Substitutions in a minibinder against a Sphingomonadales DUF924 protein

The starting design was a 65-residue minibinder with three helices, modelled against a DUF924 domain-containing protein from Sphingomonadales. It sat on a mostly helical surface, with the loop between its first two helices reaching into the site and parts of all three helices touching the target around it.

Target sequence: MSERWPDEILSFWFEELNPKDWWNKNEAVDTICKERFLELWEKQKSKSADAFLDAPQTALAAIILFDQFPRNMFRDQADAFSTDHLAQQIAEKAVDLGLDQPLTEQQRPFLYMPFMHAEDINLQNKSVILFARLGSNEKFANSHRDVIAKFGRFPHRNALLGRRTSPEEQAAIDAGASW

Starting design: MTEEEIIRAEYREAIKEFFQGPAPEGAPDYYISKVAKKTKVSAPKLRKLFEEEFEKYEKEQEAKQ

Modelled complex:
């Protein structure tokens, strides 16, 4: 499988899916994602971030493959987060190279999502800046940064990642305020 | 307005704002949880209301093509 996978991912995510599929749990979408893209994800996840920076479309497709698809393919499992670091590296380098600029208003926020998903205050600060410039999702970016500023991580992930949850984190989880 | 109508309106406003973009971590449960703190309506019912409002909005956007 060669250079067609970026176009295949972008067609799937933006043309075959509807916006509700990004927001709502859908077992049929999760199954299709596994059937079509699990092997690709396994093959590509061992490459460096530099392998994905030849074009804006390639960088975006790689970010979706590593940031979004695992959340579908490995829903409620630790593996959902297993390639977040790679997506973060690609996103950071892509922004530095200006690869986000040619993307559409619908596409660009997805290139930035690895920053909002990061358990790293510096990447969270970048998220807030970029989403503020975009004019969308700013409320979510600020909320996610506040959680990382307070706890250094997203408490709702603790159980899946085998991390011990503090009383303060448990209170945030119970209140729906851990992300 | 009934409580259900108020809840649908609140969900409708959220969907309009974020419909075309990526879901934040924890969506839609974040919105379901937020409304559940203010109402006696059960969580399963709230999830159903959210899904119904999302579908309605999506069909309206398709009809504009």
């Amino acid at each position: 499988m060669s250079e067609r996978w970026p176009d295949e991912i972008l067609s799937f995510w933006f043309e075959e899916l509807n916006p509700k599929d990004w927001w709502n749990k859908n077992e049929a979408v999760d199954t299709i994602c596994k059937e079509r893209f699990l092997e690709l994800w396994e093959k590509q996840k061992s490459k460096s971030a530099d392998a994905f920076l030849d074009a804006p479309q390639t960088a975006l497709a790689a970010i979706i493959l590593f940031d979004q698809f695992p959340r579908n393919m490995f829903r409620d499992q630790a593996d959902a987060f297993s390639t977040d670091h790679l997506a973060q590296q690609i996103a950071e380098k892509a922004v530095d190279l200006g690869l986000d600029q040619p993307l559409t208003e619908q596409q660009r926020p997805f290139l930035y999502m690895p920053f909002m998903h990061a358990e790293d205050i510096n990447l969270q600060n970048k998220s807030v800046i970029l989403f503020a410039r975009l004019g969308s999702n700013e409320k979510f970016a600020n909320s996610h940064r506040d959680v990382i500023a307070k706890f250094g991580r997203f408490p709702h992930r603790n159980a899946l990642l085998g991390r011990r949850t503090s009383p303060e984190e448990q209170a945030a989880i119970d209140a729906g305020a851990s992300w | 307005m009934t409580e259900e109508e108020i809840i649908r309106a609140e969900y409708r406003e959220a969907i309009k704002e974020f419909f075309q973009g990526p879901a934040p971590e924890g969506a839609p449960d974040y919105y379901i949880s937020k409304v559940a703190k203010k109402t006696k309506v059960s969580a399963p019912k709230l999830r159903k209301l959210f899904e119904e409002e999302f579908e309605k909005y999506e069909k309206e956007q398709e009809a504009k093509q």

All structures and effects described here were computed, not measured, with each outcome resting on a prediction model's score for the interface.

In the starting pose, the binder's F18, A23, P24, A27, Y31 and F54 gathered around target W23, and several of them also met target F140. In the binder's loop, P22 lay against target P109, F110 and M113, while E25 reached target H156 and R157. On the third helix, binder E58 formed a salt bridge with target K20. Each step made one substitution in the template, meaning the best binder up to that point, and was compared with it.

The first step, Q20->V at the end of the first helix, was predicted to be neutral. The glutamine had hydrogen-bonded to target Q106, whereas valine only grazed target P19, W22 and Q106. The pose shifted, giving binder E25 a salt bridge with target R75 but taking binder F18 off target F140. Such gains and losses may have cancelled, and the substitution was not kept.

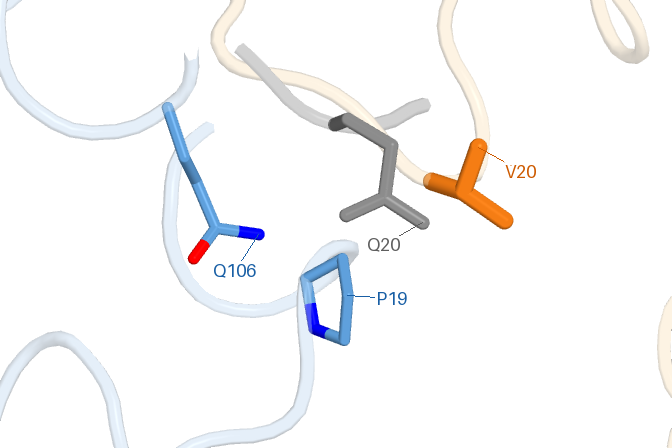
Q20->V near target P19 and Q106, with the old side chain in gray, the new one in orange and target residues in blue. Only one of the repeated predictions is pictured each time, with dashes for its possible hydrogen bonds; the text goes by what most predictions agree on, which may be fewer bonds.

E25->A, in the loop, was predicted to be deleterious. Alanine removed the carboxylate that had hydrogen-bonded to target H156 and paired with target R157. The variant could not be placed reliably, so the importance of that charge was only an inference.

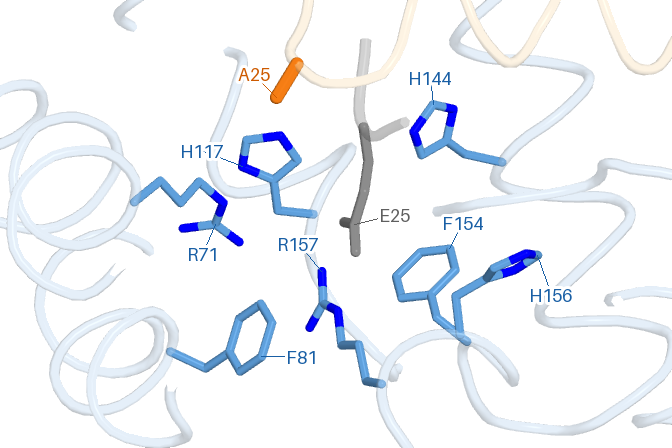
E25->A among target residues including R71, H156 and R157.

E25->L was predicted to bind more weakly than the template. Leucine has roughly the bulk of glutamate but cannot reproduce its polar bonds to target H156 and R157. No trustworthy pose emerged, though the result suggested that filling the space was not enough.

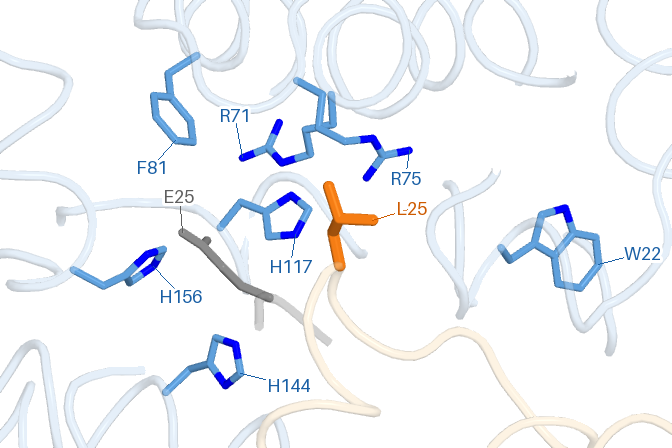
E25->L laid onto the earlier design's pose, with target residues including R71, R75 and H156.

F50->Y, on the third helix, was inferior by the score. The phenylalanine had only brushed target N24, and the variant's position on the target was uncertain. The contacts did not explain the cost of the added hydroxyl.

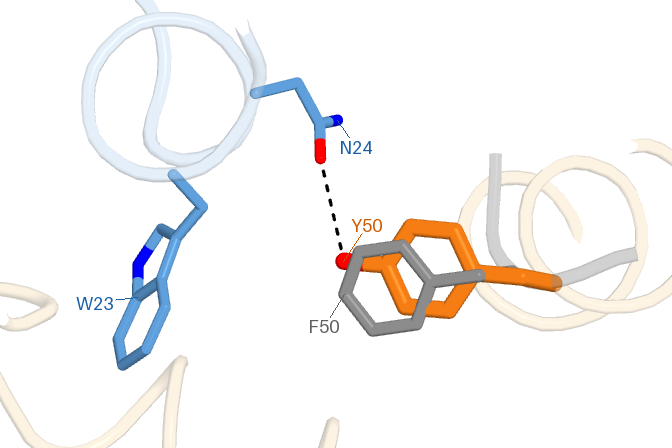
F50->Y beside target W23 and N24.

Back in the loop, E25->M was predicted to be deleterious. Methionine is long and flexible, but it is uncharged and cannot replace the salt bridge to target R157. Like alanine and leucine it gave no dependable pose, suggesting that nonpolar side chains did not suit this region rich in arginine and histidine. The starting design remained the template.

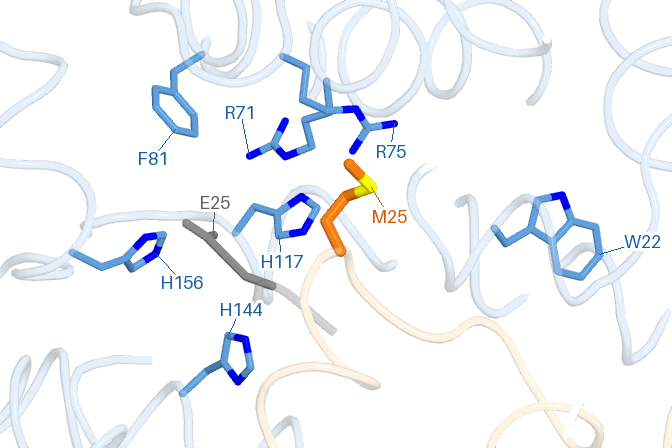
E25->M superimposed on the earlier design's pose, with target residues including R71, R75 and H156.

F18->L, on the first helix, was predicted to bind more tightly. Phenylalanine had rested against target W23 and F140. Leucine kept the W23 contact and added a backbone hydrogen bond to that residue, while binder G21 lost its own. The binder shifted, moving its F19 from target P19 onto K20 and W23, and its E25 into a salt bridge with target R75. A smaller hydrophobic side chain may have let the helix settle better around the tryptophan. This variant became the template.

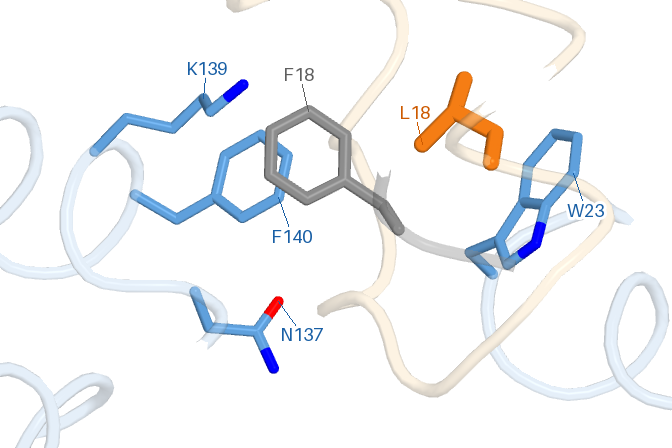
F18->L with target W23, N137, K139 and F140.

On the second helix, S33->M left the score essentially unchanged. Serine had skimmed target A175, G176 and A177, and methionine made firmer contact with G176. Extra packing against a glycine, which offers only backbone, apparently added little, and S33 was retained.

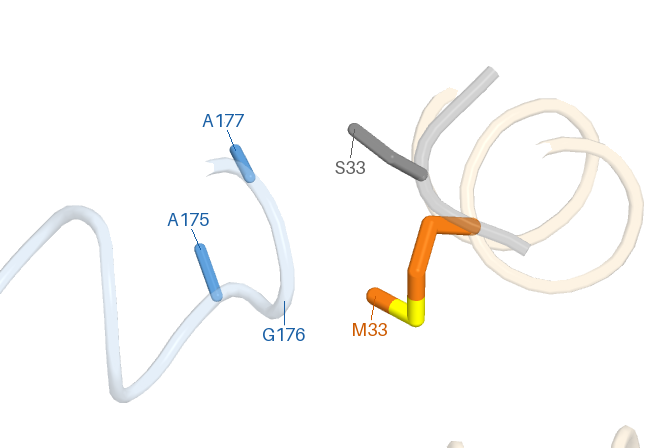
S33->M alongside target A175, G176 and A177.

The loop substitution P22->G was predicted to weaken binding. In the template, proline nestled against target W22, Q106, P109 and F110, and its backbone hydrogen-bonded to target N137. Glycine made only glancing contacts, and although binder G21 took over a bond to N137, the salt bridge from binder E25 to target R75 disappeared. The proline ring probably supplied both nonpolar surface and stiffness to the loop.

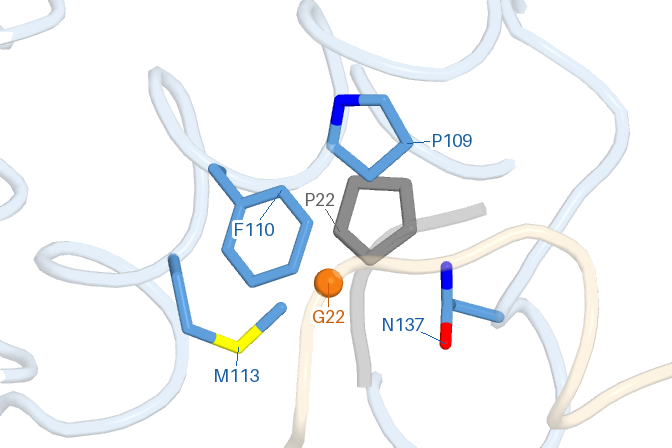
P22->G with the old binder laid onto the new pose, near target P109, F110, M113 and N137.

E25->D was predicted to be neutral and was not adopted. The shorter aspartate gave up the salt bridge to target R75 and lay loosely near target W23, R71, R75 and W179. Set beside the nonpolar replacements, which were tested on the earlier template, this suggested that negative charge near the arginines mattered more than one particular ion pair.

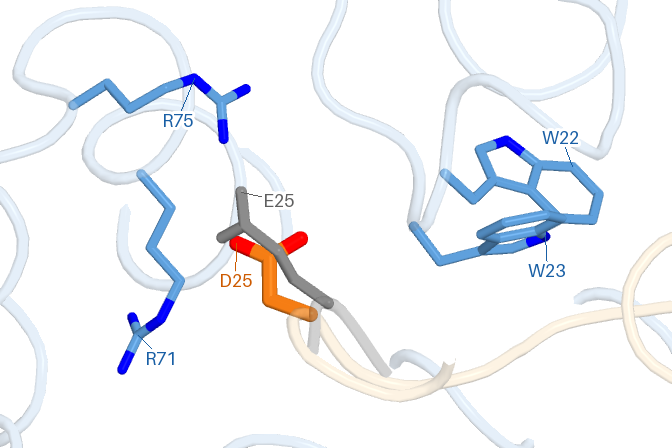
E25->D with target W22, W23, R71 and R75.

P22->N was predicted to bind much more weakly. No reliable pose was available to compare with proline's fit against target W22, Q106, P109 and F110. Like glycine, asparagine lacks the constraining ring, and it may also have paid for bringing a polar amide to a largely nonpolar patch.

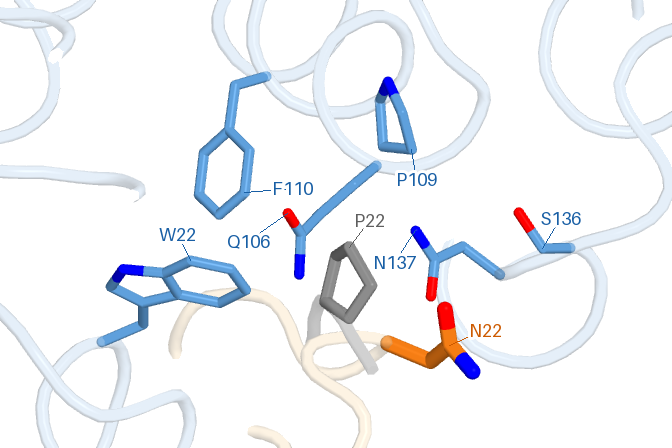
P22->N among target W22, Q106, P109, F110, S136 and N137.

E58->D, on the third helix, was far superior by the score. Glutamate already formed a salt bridge with target K20, and aspartate kept it while also packing against the lysine. Elsewhere, binder E25 gained contact with target W179, and binder D29 met target G176 and hydrogen-bonded to W179, as binder Y30 left that tryptophan. The shorter acid may have favored a closer fit across the site, although the link to these distant changes was unclear. D58 joined L18 in the template.

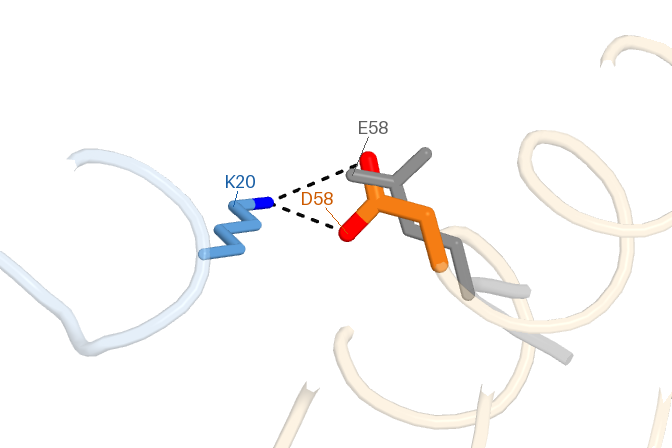
E58->D next to target K20.

In the loop, A23->T was predicted to be strongly deleterious. Alanine had been tucked against target W23, whereas threonine leaned on target F140. The contacts that binder E25 and D29 had just gained around target G176 and W179 were lost. A branched side chain was probably too bulky for the place beside W23 and disturbed the rest of the loop.

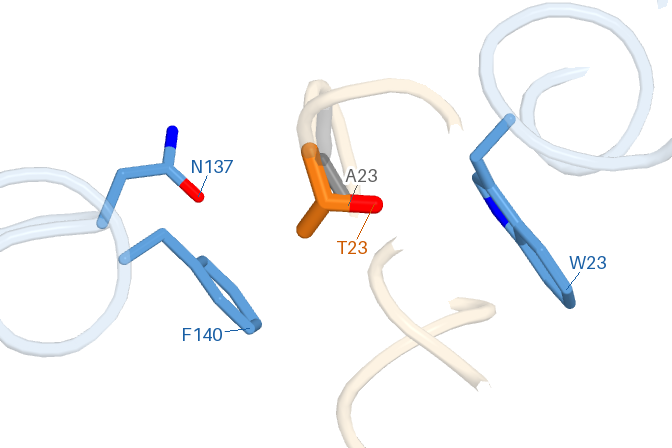
A23->T with target W23, N137 and F140.

G26->W, at the start of the second helix, was far inferior by the score. Glycine had scarcely reached target W179. Tryptophan contacted target M116, H117, F140, H144 and W179 and hydrogen-bonded to H117, but the binder's P24, E25 and D29 lost their packing on target M116, W179 and G176, respectively. The large ring seemed to win its contacts at the expense of its neighbors, a reminder that a well-surrounded side chain need not improve the whole interface.

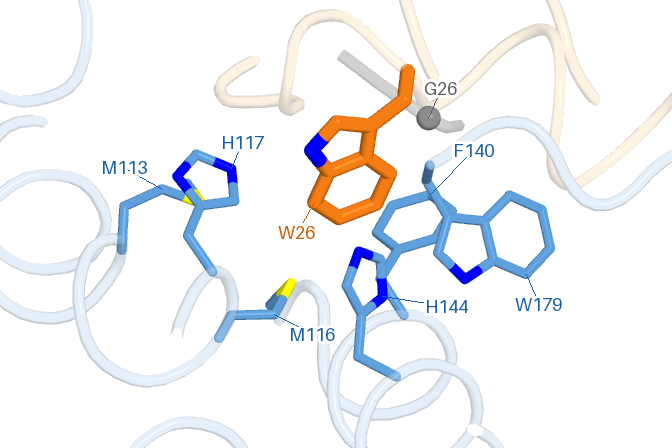
G26->W among target M113, M116, H117, F140, H144 and W179.

L18->K, on the first helix, was predicted to bind far more weakly. Leucine's packing and backbone hydrogen bond to target W23 vanished, and the new lysine sat near the positive charge of target K139. The pose moved, and binder E17 lost its salt bridge to that same target lysine. Repulsion and the loss of hydrophobic contact probably both contributed.

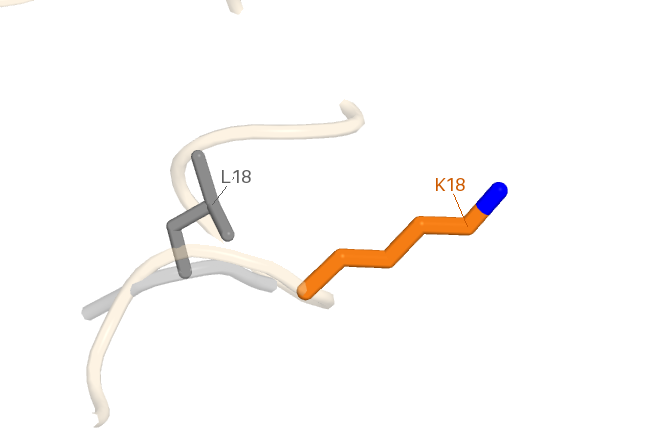
L18->K with the old binder laid onto the new pose.

E25->N was inferior by the score. Glutamate had paired with target R75 and lain against target W179, while asparagine rested on target R71 instead. Binder D29 also lost its packing on target G176 and its hydrogen bond to W179. Since the similarly sized aspartate had been tolerated on an earlier template, the missing charge was again the likely cause.

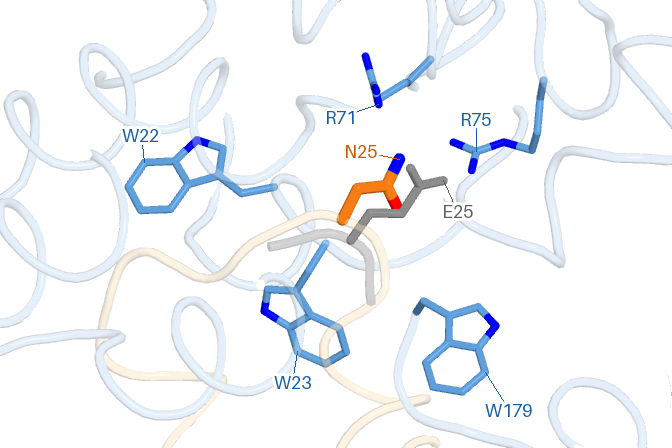
E25->N with target W22, W23, R71, R75 and W179.

G21->N, at the start of the loop, was predicted to be deleterious. Both residues made only marginal contact with target P19 and W22. Farther away, binder E25 lost its packing on target W179, binder D29 its hydrogen bond to that residue, and binder D58 its packing on target K20. Glycine may have mattered for the backbone turn it allowed, and it stayed in the template.

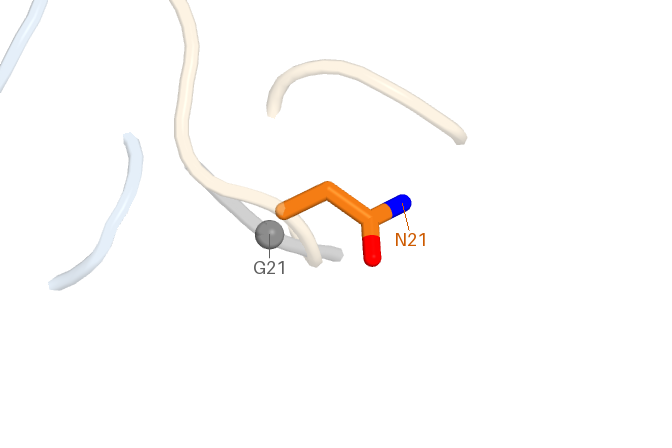
G21->N in the binder's loop.

I15->L, on the first helix, was predicted to be beneficial and was carried forward. Isoleucine had made no consistent contact with the target, and leucine only just reached target W23. So faint a contact did not account for the gain, though leucine's greater preference for helices could have helped.

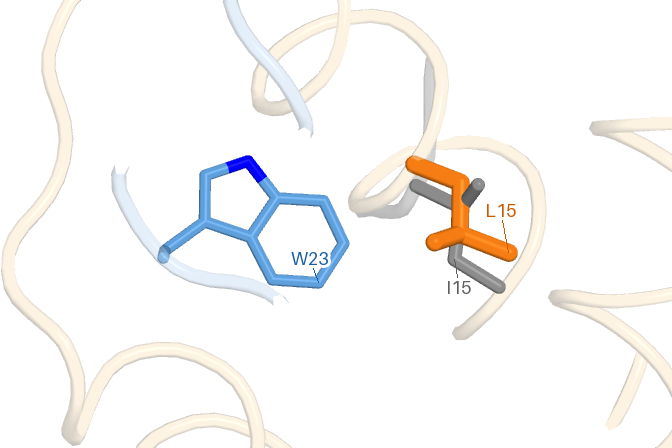
I15->L near target W23.

The best design overall was I15->L/F18->L/E58->D. It had a confidently modelled interface and was predicted to bind much more tightly than the starting design.

Final design: MTEEEIIRAEYREALKELFQGPAPEGAPDYYISKVAKKTKVSAPKLRKLFEEEFEKYDKEQEAKQ

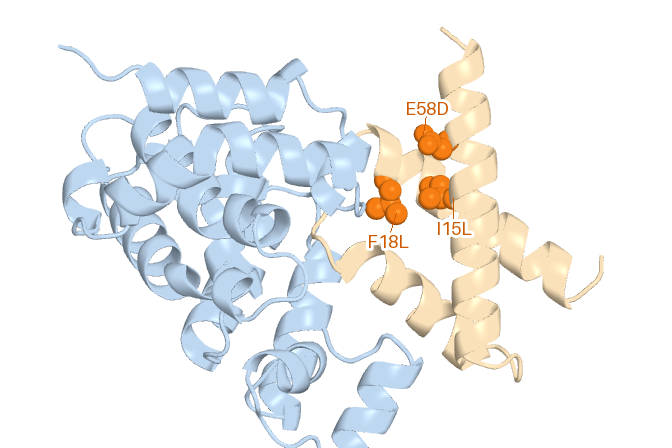
The whole final complex, with the target in pale blue, the binder in pale orange and the side chains that differ from the start as orange spheres.

Taken together, the predictions favored a binder that wrapped target W23 and F140 in closely fitting, mostly nonpolar side chains. In the best design, binder L18, F19, A23, P28 and F54 surrounded the tryptophan, while binder P24, A27, Y30 and Y31 covered the phenylalanine. Leucine was preferred to phenylalanine at binder position 18 and to isoleucine at 15. The loop did best with glycine at 21, proline at 22 against target P109 and F110, and alanine at 23, followed by glycine at 26 where the second helix began.

Around this core, the predictions favored acidic side chains: glutamate or aspartate at binder position 25 near target R75, and aspartate at 58 against target K20. Binder E17 and D29 also engaged target K139 and W179, respectively, although neither was varied. The substitutions tried at binder positions 20 and 33 made little difference. The changes to avoid, by the score, were a positive charge at 18, an uncharged residue at 25, loss of the proline at 22, added bulk at 21, 23 or 26, and tyrosine at 50.